Target, a fibronectin type-III domain of human usherin: NMDSPTLQVTGSESIEITWKPPRNPNGQIRSYELRRDGTIVYTGLETRYRDFTLTPGVEYSYTVTASNSQGGILSPLVKDRTSPS

Starting binder, a nanobody: ELQLVESGGGLVQAGGSLTVSCAASGDLSRYNNVGWSRQAPGKERELVAEIIRGIGTLYADTVKGRFTISRDNAKNTLYLQMNSLKPEDTAMYYCAAYWLRGGRPKSHWGQGTQVTVSG

The predicted pose of the binder on its target:
Amino acid sequence: NMDSPTLQVTGSESIEITWKPPRNPNGQIRSYELRRDGTIVYTGLETRYRDFTLTPGVEYSYTVTASNSQGGILSPLVKDRTSPS
Amino acid sequence: ELQLVESGGGLVQAGGSLTVSCAASGDLSRYNNVGWSRQAPGKERELVAEIIRGIGTLYADTVKGRFTISRDNAKNTLYLQMNSLKPEDTAMYYCAAYWLRGGRPKSHWGQGTQVTVSG
């Protein structure tokens, strides 16, 4: 299983997202996929992403998927709201 | 350019089954991920199932064992077989395809098909 990512609102147009690898990865992780409101915004091997050019005062939801040759693991959803402008 | 059109939604009783389909205007096998998401009123859109190129399938915990995603490459059609449906599965179901382009993911979405589970 996999913990939800950690969100830190860094301004009115940005949120920093960090996550941990799954506790029981069942093999070598081949990619992480970060989804914002269901749409993939990052794919790669890092465990952090800064999402910017967001709309001020808007709530965004994130999930992370960790994938390897055996399949994938989906984190629970978390959400936060950008600062007002 | 890729167009995705969902169909097969409708009203079904709790415990019942339904298959939704997604017809694509192009070759789905060329995309990194193809899958289904759903959104109920007042809730966040959530990933339901996806086929990950070179890896396999992924299911949300809430649908594992009940839903099956499949793809017919000859027909460029993606399917979601939903069994043992619950009222909590009521949502608009969207088909999506993703690829990496220049390091930035690109996504294509359909307009959705409504699934309503009564009882």
């Amino acid at each position: 299983n996999m913990d939800s990512p950690t969100l830190q609102v860094t301004g009115s147009e940005s949120i920093e997202i960090t996550w941990k690898p799954p506790r029981n990865p069942n093999g070598q992780i081949r990619s992480y996929e970060l989804r914002r409101d269901g749409t993939i915004v990052y794919t790669g091997l890092e465990t952090r992403y800064r999402d910017f050019t967001l709309t001020p005062g808007v709530e965004y939801s994130y999930t992370v998927t960790a994938s390897n040759s055996q399949g994938g693991i989906l984190s629970p959803l978390v959400k936060d709201r950008t600062s007002p402008s | 350019e890729l167009q995705l059109v969902e169909s097969g939604g409708g009203l079904v009783q709790a415990g019942g089954s339904l298959t939704v389909s997604c017809a694509a205007s192009g070759d789905l096998s060329r995309y990194n991920n193809v899958g289904w998401s759903r959104q109920a009123p007042g809730k966040e859109r959530e990933l339901v199932a996806e086929i990950i190129r070179g890896i396999g399938t992924l299911y949300a915990d809430t649908v594992k064992g009940r839903f099956t995603i499949s793809r017919d490459n000859a027909k460029n059609t993606l399917y979601l077989q939903m069994n043992s449906l619950k009222p909590e599965d009521t949502a608009m179901y969207y088909c999506a395809a993703y690829w990496l382009r220049g390091g930035r993911p690109k996504s294509h979405w359909g307009q959705g098909t409504q699934v309503t589970v009564s009882g």

The site lay mostly on the target's strands. In the binder's CDR2, E50 formed a salt bridge with target R35, I55 rested on target S67, and L58 covered target T65 and G72. Binder N33 in CDR1 and Y98 in CDR3 both met target I40, while framework E44 paired with target K79.

Residues are numbered sequentially along each chain, not by an antibody scheme. All structures and outcomes here were predicted by computation, and none was tested experimentally. Each variant was made from, and compared with, the best binder so far, called the reference.

## Variant 1: positions 55 and 98

With I to R at position 55 and Y to I at position 98, the variant was predicted to bind about as strongly as the starting design, which remained the reference. R55 kept target S67, reached R30 and N68, and made a backbone hydrogen bond with target G71, while I98 still met target I40. Binder G54 and W109 each lost a hydrogen bond, so gains and losses may have cancelled.

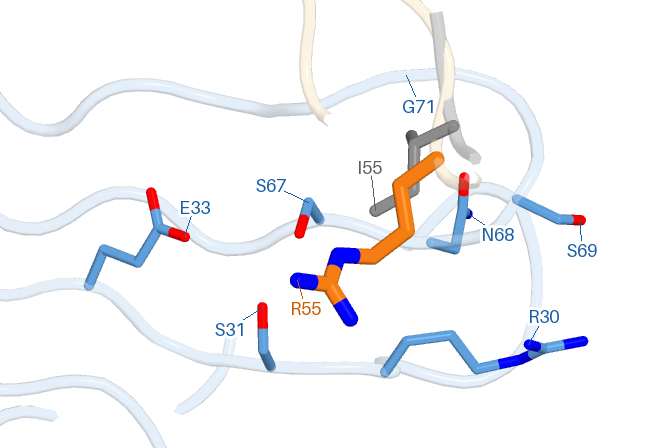
I to R at position 55, with the old side chain gray, the new one orange, and target residues including R30, S67, N68 and G71 blue. These views use one predicted model apiece and draw its polar contacts as dashes; a bond that most other predictions lack is treated as absent in the text.

## Variant 2: positions 50 and 58

The binder bearing E to N at position 50 and L to N at position 58 was computed to engage the target far less tightly than the reference. It could not be placed reliably, so its contacts were unknown. The mutations removed both the charge that had paired with target R35 and the hydrophobic side chain over target T65 and G72.

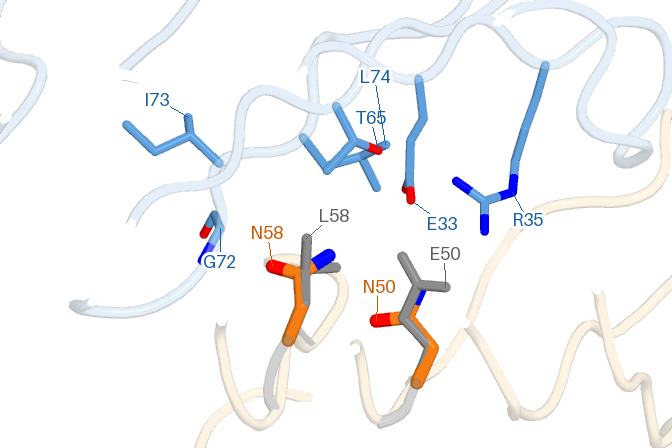
E to N at position 50 and L to N at position 58, overlaid on the reference pose near target R35, T65 and G72.

## Variant 3: position 50

With E to N at position 50 alone, the predicted grip loosened greatly, and again no dependable pose emerged. This mutation was therefore enough to do the damage. Although E50 sat near the like-charged target E33, its salt bridge with target R35 apparently outweighed any repulsion, and a shorter, neutral amide could not replace it.

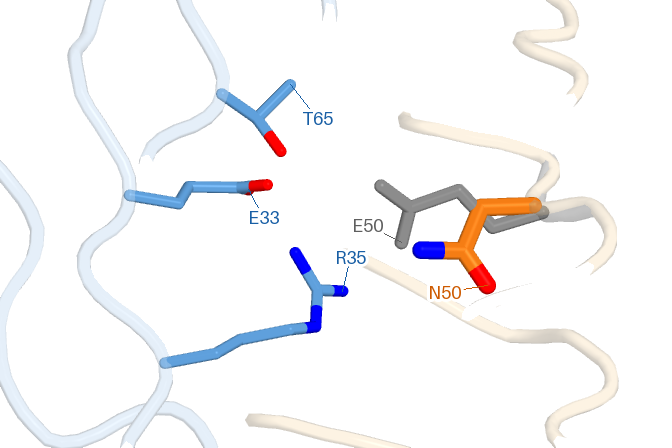
E to N at position 50, overlaid on the reference pose near target E33, R35 and T65.

## Variant 4: positions 55 and 103

Combining I to P at position 55 with G to R at position 103 gave stronger predicted binding, and this variant became the reference. P55 left target S67 and only grazed S69, while CDR3 position 103 had no stable contact before or after. Elsewhere, binder I52 settled on target S67, binder L100 reached target I40, and binder E50 no longer sat close to target E33, though two hydrogen bonds disappeared. The benefit may have been indirect and could not be assigned to either mutation.

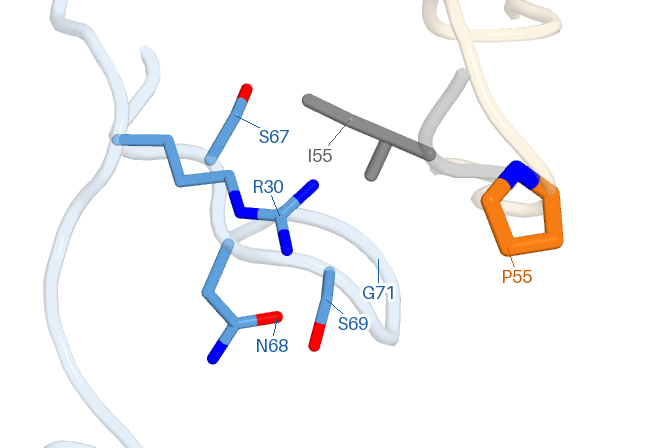
I to P at position 55, beside target R30, S67 and S69.

## Variant 5: positions 98 and 99

The binder bearing Y to F at position 98 and W to G at position 99 was modelled as engaging more tightly, and both mutations were carried forward. Y98 had touched target I40 and hydrogen-bonded to the backbone of target G38. F98 gave up that bond but lay against both T39 and I40, and binder W109 gained a hydrogen bond to target T39. Position 99 made no lasting contact either way, although glycine might have helped by freeing the loop.

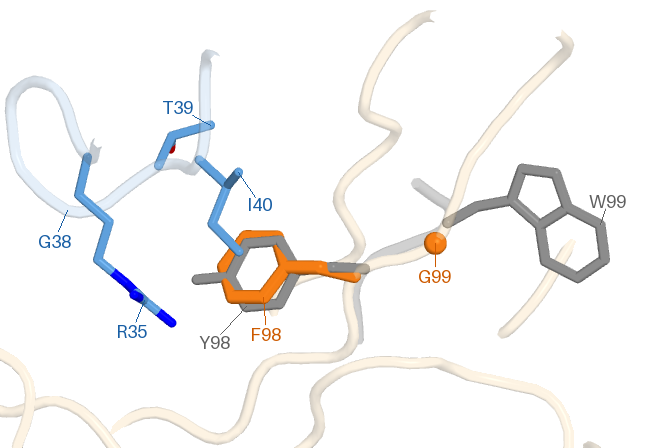
Y to F at position 98 and W to G at position 99, near target G38, T39 and I40.

## Variant 6: positions 58 and 98

After L to Q at position 58 and F to W at position 98, the computed grip loosened sharply. The variant had no trustworthy pose. In the reference, L58 covered target T65, G72 and I73, and F98 covered target T39 and I40. Added polarity at the first patch, added bulk at the second, or both could have been responsible.

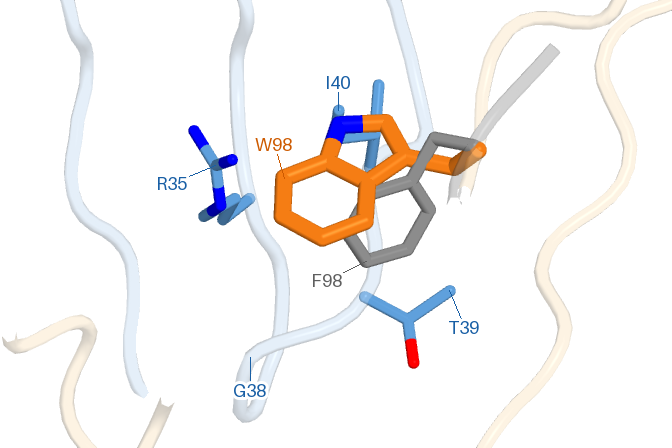
F to W at position 98, overlaid on the reference pose near target T39 and I40.

## Variant 7: positions 56 and 98

The variant with G to H at position 56 and F to V at position 98 was predicted to bind less strongly than the reference. G56 in CDR2 had only brushed target S69, Q70 and G71, whereas H56 pressed against all three and hydrogen-bonded to the S69 backbone. The smaller V98 kept target I40 but lost T39, as did the hydrogen bond from binder W109. The losses around T39 may have outweighed the new contacts.

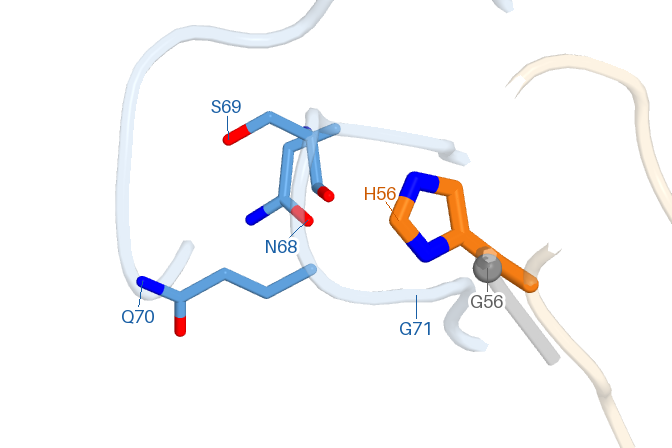
G to H at position 56, beside target S69, Q70 and G71.

## Variant 8: positions 98 and 107

With F to Y at position 98 and S to T at position 107, the binder was expected to engage less tightly. Y98 met target I40 but no longer T39, and T107 in CDR3, like the serine before it, merely skimmed the target. Together with variant 5, this suggested that the patch preferred a ring without a hydroxyl, though neither variant isolated that change.

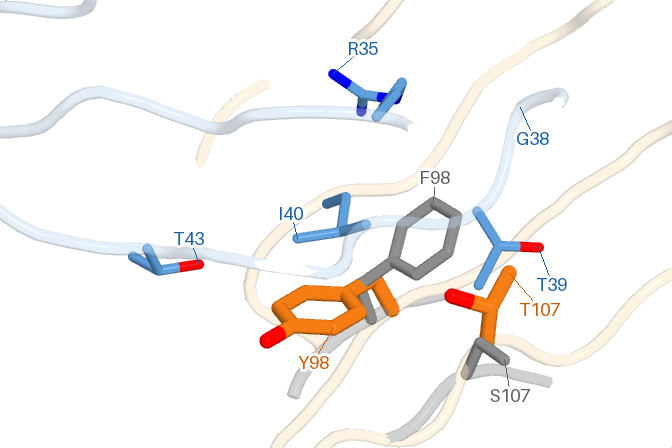
F to Y at position 98 and S to T at position 107, near target T39 and I40.

## Variant 9: positions 55 and 105

The modelled grip became far looser with P to H at position 55 and P to Y at position 105. No reliable pose was found. P55 had hardly reached target S69, but P105 in CDR3 had nestled against target I40, V41 and Y42. Replacing that compact, rigid residue could have disturbed both packing and loop shape, although the histidine could not be excluded as a cause.

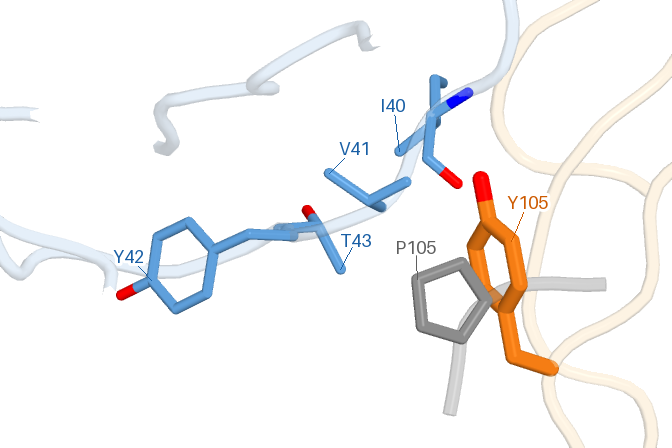
P to Y at position 105, overlaid on the reference pose near target I40, V41 and Y42.

## Variant 10: positions 56 and 100

The variant carrying G to A at position 56 and L to N at position 100 was predicted to bind more strongly and became the reference. A56 added target N68 to its faint contacts with S69 through G71, and position 100 in CDR3 still only grazed target T43. Binder I52 lost its contact with target G71. These contacts did not explain the gain.

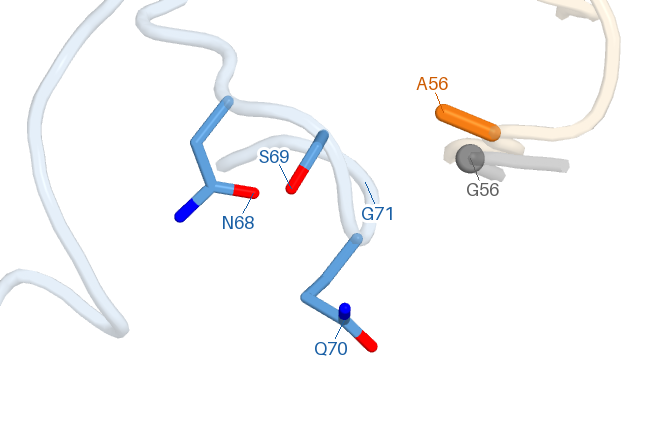
G to A at position 56, beside target N68, S69, Q70 and G71.

## Variant 11: position 98

The binder bearing only F to W at position 98 was computed to engage far less tightly. W98 retained target I40 but lost T39. That loss seemed small for so large an effect, but the bigger ring probably fitted poorly where phenylalanine had spanned both residues. Tryptophan may likewise have contributed to the result of variant 6.

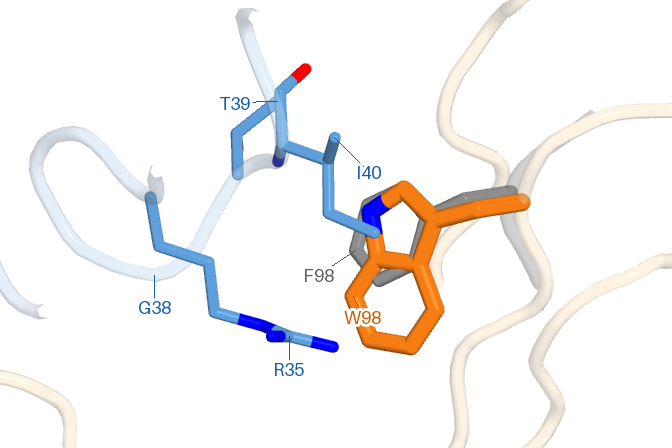
F to W at position 98, near target R35, G38, T39 and I40.

## Variant 12: positions 58 and 107

With L to W at position 58 and S to R at position 107, the predicted grip slackened greatly. The binder could not be positioned with confidence. Tryptophan may have crowded target T65, G72 and I73, where leucine had fitted, or arginine may have been too long for the spot beside target T39.

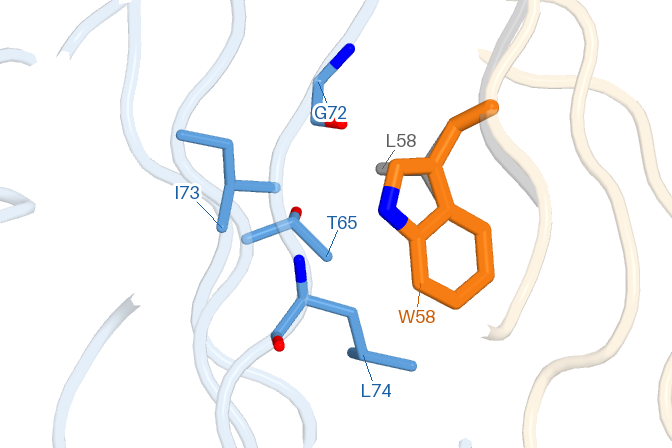
L to W at position 58, overlaid on the reference pose near target T65, G72 and I73.

## Variant 13: positions 56 and 98

Pairing A to L at position 56 with F to W at position 98 gave far weaker predicted binding. L56 leaned on target S69, Q70 and G71, while W98 traded target T39 for R35, kept I40 and hydrogen-bonded to the G38 backbone. However, binder N33 came off target I40, binder L47 came off target R35, and binder W109 lost its bond to target T39. Tryptophan seemed to make its contacts at its neighbours' expense.

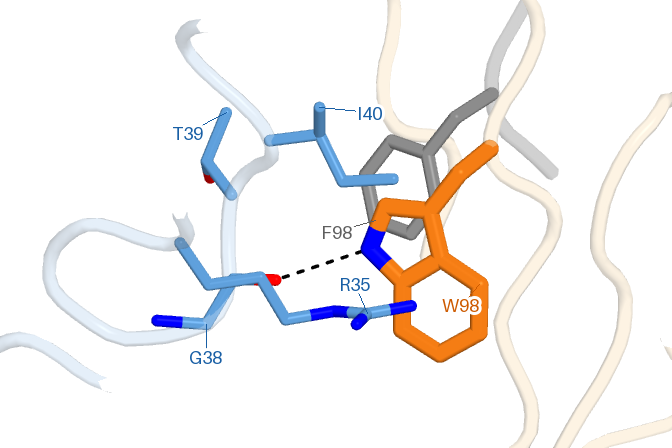
F to W at position 98, with target R35, G38, T39 and I40.

## Variant 14: position 107

The binder bearing S to A at position 107 was modelled as engaging about as tightly as the reference, so serine stayed. Both side chains only brushed target T39, suggesting that the hydroxyl contributed little at this edge of the interface.

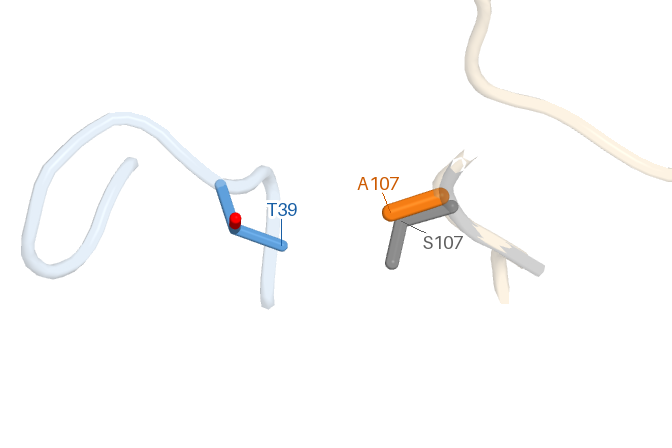
S to A at position 107, beside target T39.

## Variant 15: positions 56 and 57

The computed grip loosened with A to L at position 56 and T to H at position 57. L56 rested on target G71, but H57 lost threonine's light touch on target Q70 through G72. Binder R104 gained a hydrogen bond to target Y49, while binder L47 left target L74. Extra bulk in CDR2 may have shifted the binder unfavourably.

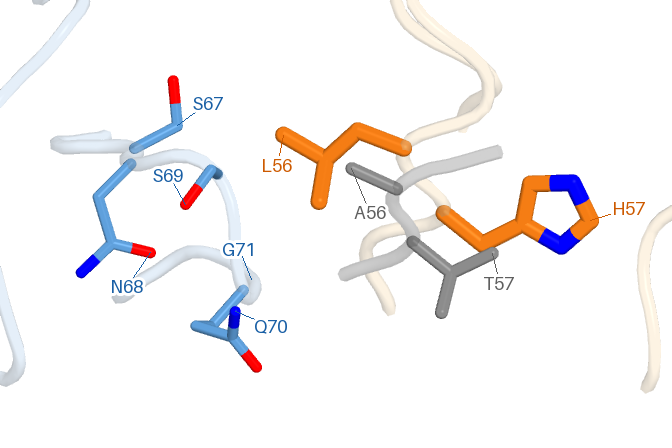
A to L at position 56 and T to H at position 57, near target S69, Q70 and G71.

## Variant 16: position 55

The variant with P to V at position 55 was predicted to bind more strongly and became the reference. P55 had by then no persistent contact, whereas V55 sat against target R30, S31, S67 and N68. Binder N33 and E44 gained hydrogen bonds to target E33 and S61, respectively, although binder L58 left target T65. A short, branched side chain, free of proline's backbone constraint, probably filled this spot better.

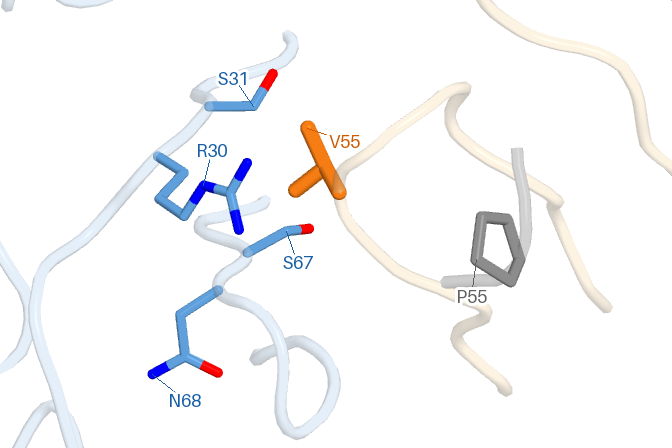
P to V at position 55, with the previous binder overlaid on the new pose near target R30, S31, S67 and N68.

## Variant 17: position 56

With A to W at position 56, the predicted grip loosened greatly. A56 had rested on target G71, and W56 added target S69 and Q70, with a hydrogen bond to the S69 backbone. Yet binder N33 and E44 lost the hydrogen bonds they had just gained. As with histidine and leucine here, more local contact accompanied a poorer result, perhaps because bulk changed how the whole binder sat.

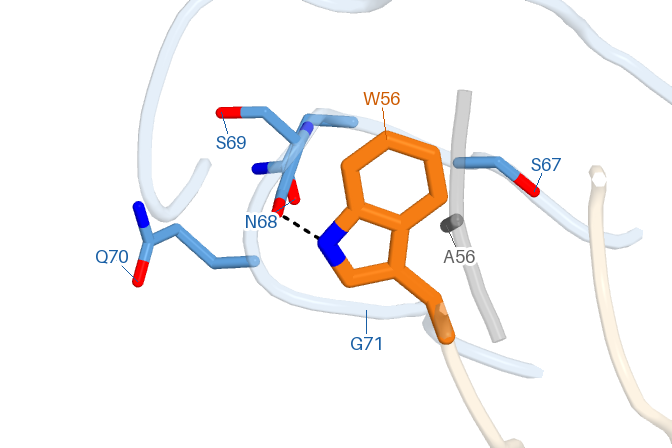
A to W at position 56, beside target S69, Q70 and G71.

## What the predictions favoured

The best design was variant 16, predicted to bind far more strongly than the start: ELQLVESGGGLVQAGGSLTVSCAASGDLSRYNNVGWSRQAPGKERELVAEIIRGVATLYADTVKGRFTISRDNAKNTLYLQMNSLKPEDTAMYYCAAFGNRGRRPKSHWGQGTQVTVSG

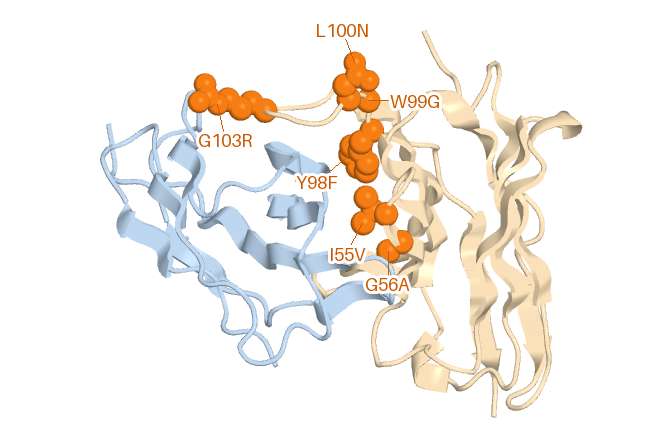
The final complex, with the target pale blue, the binder pale orange, and side chains that differ from the start as orange spheres.

This binder differed from the start by V55, A56, F98, G99, N100 and R103. Its CDR3 ran along the target, with G102 and R104 making backbone hydrogen bonds to target T43 and V41. Binder R103 lay against target Y49, and binder R104 formed a salt bridge with target D51.

The clearest predicted preferences, each supported by a single mutation, were an acidic residue at position 50 facing target R35, a compact valine at 55 against target R30, S31, S67 and N68, and phenylalanine at 98 across target T39 and I40. Position 56, beside target G71, fared best when small. Keeping L58 and P105 as modest hydrophobic contacts also appeared favourable, though they were changed only in double mutants, and position 107 accepted serine or alanine.

The predictions argued against removing the charge at position 50 and against bulk at 56 or tryptophan at 98. They favoured side chains that fitted their own patch without costing contacts elsewhere.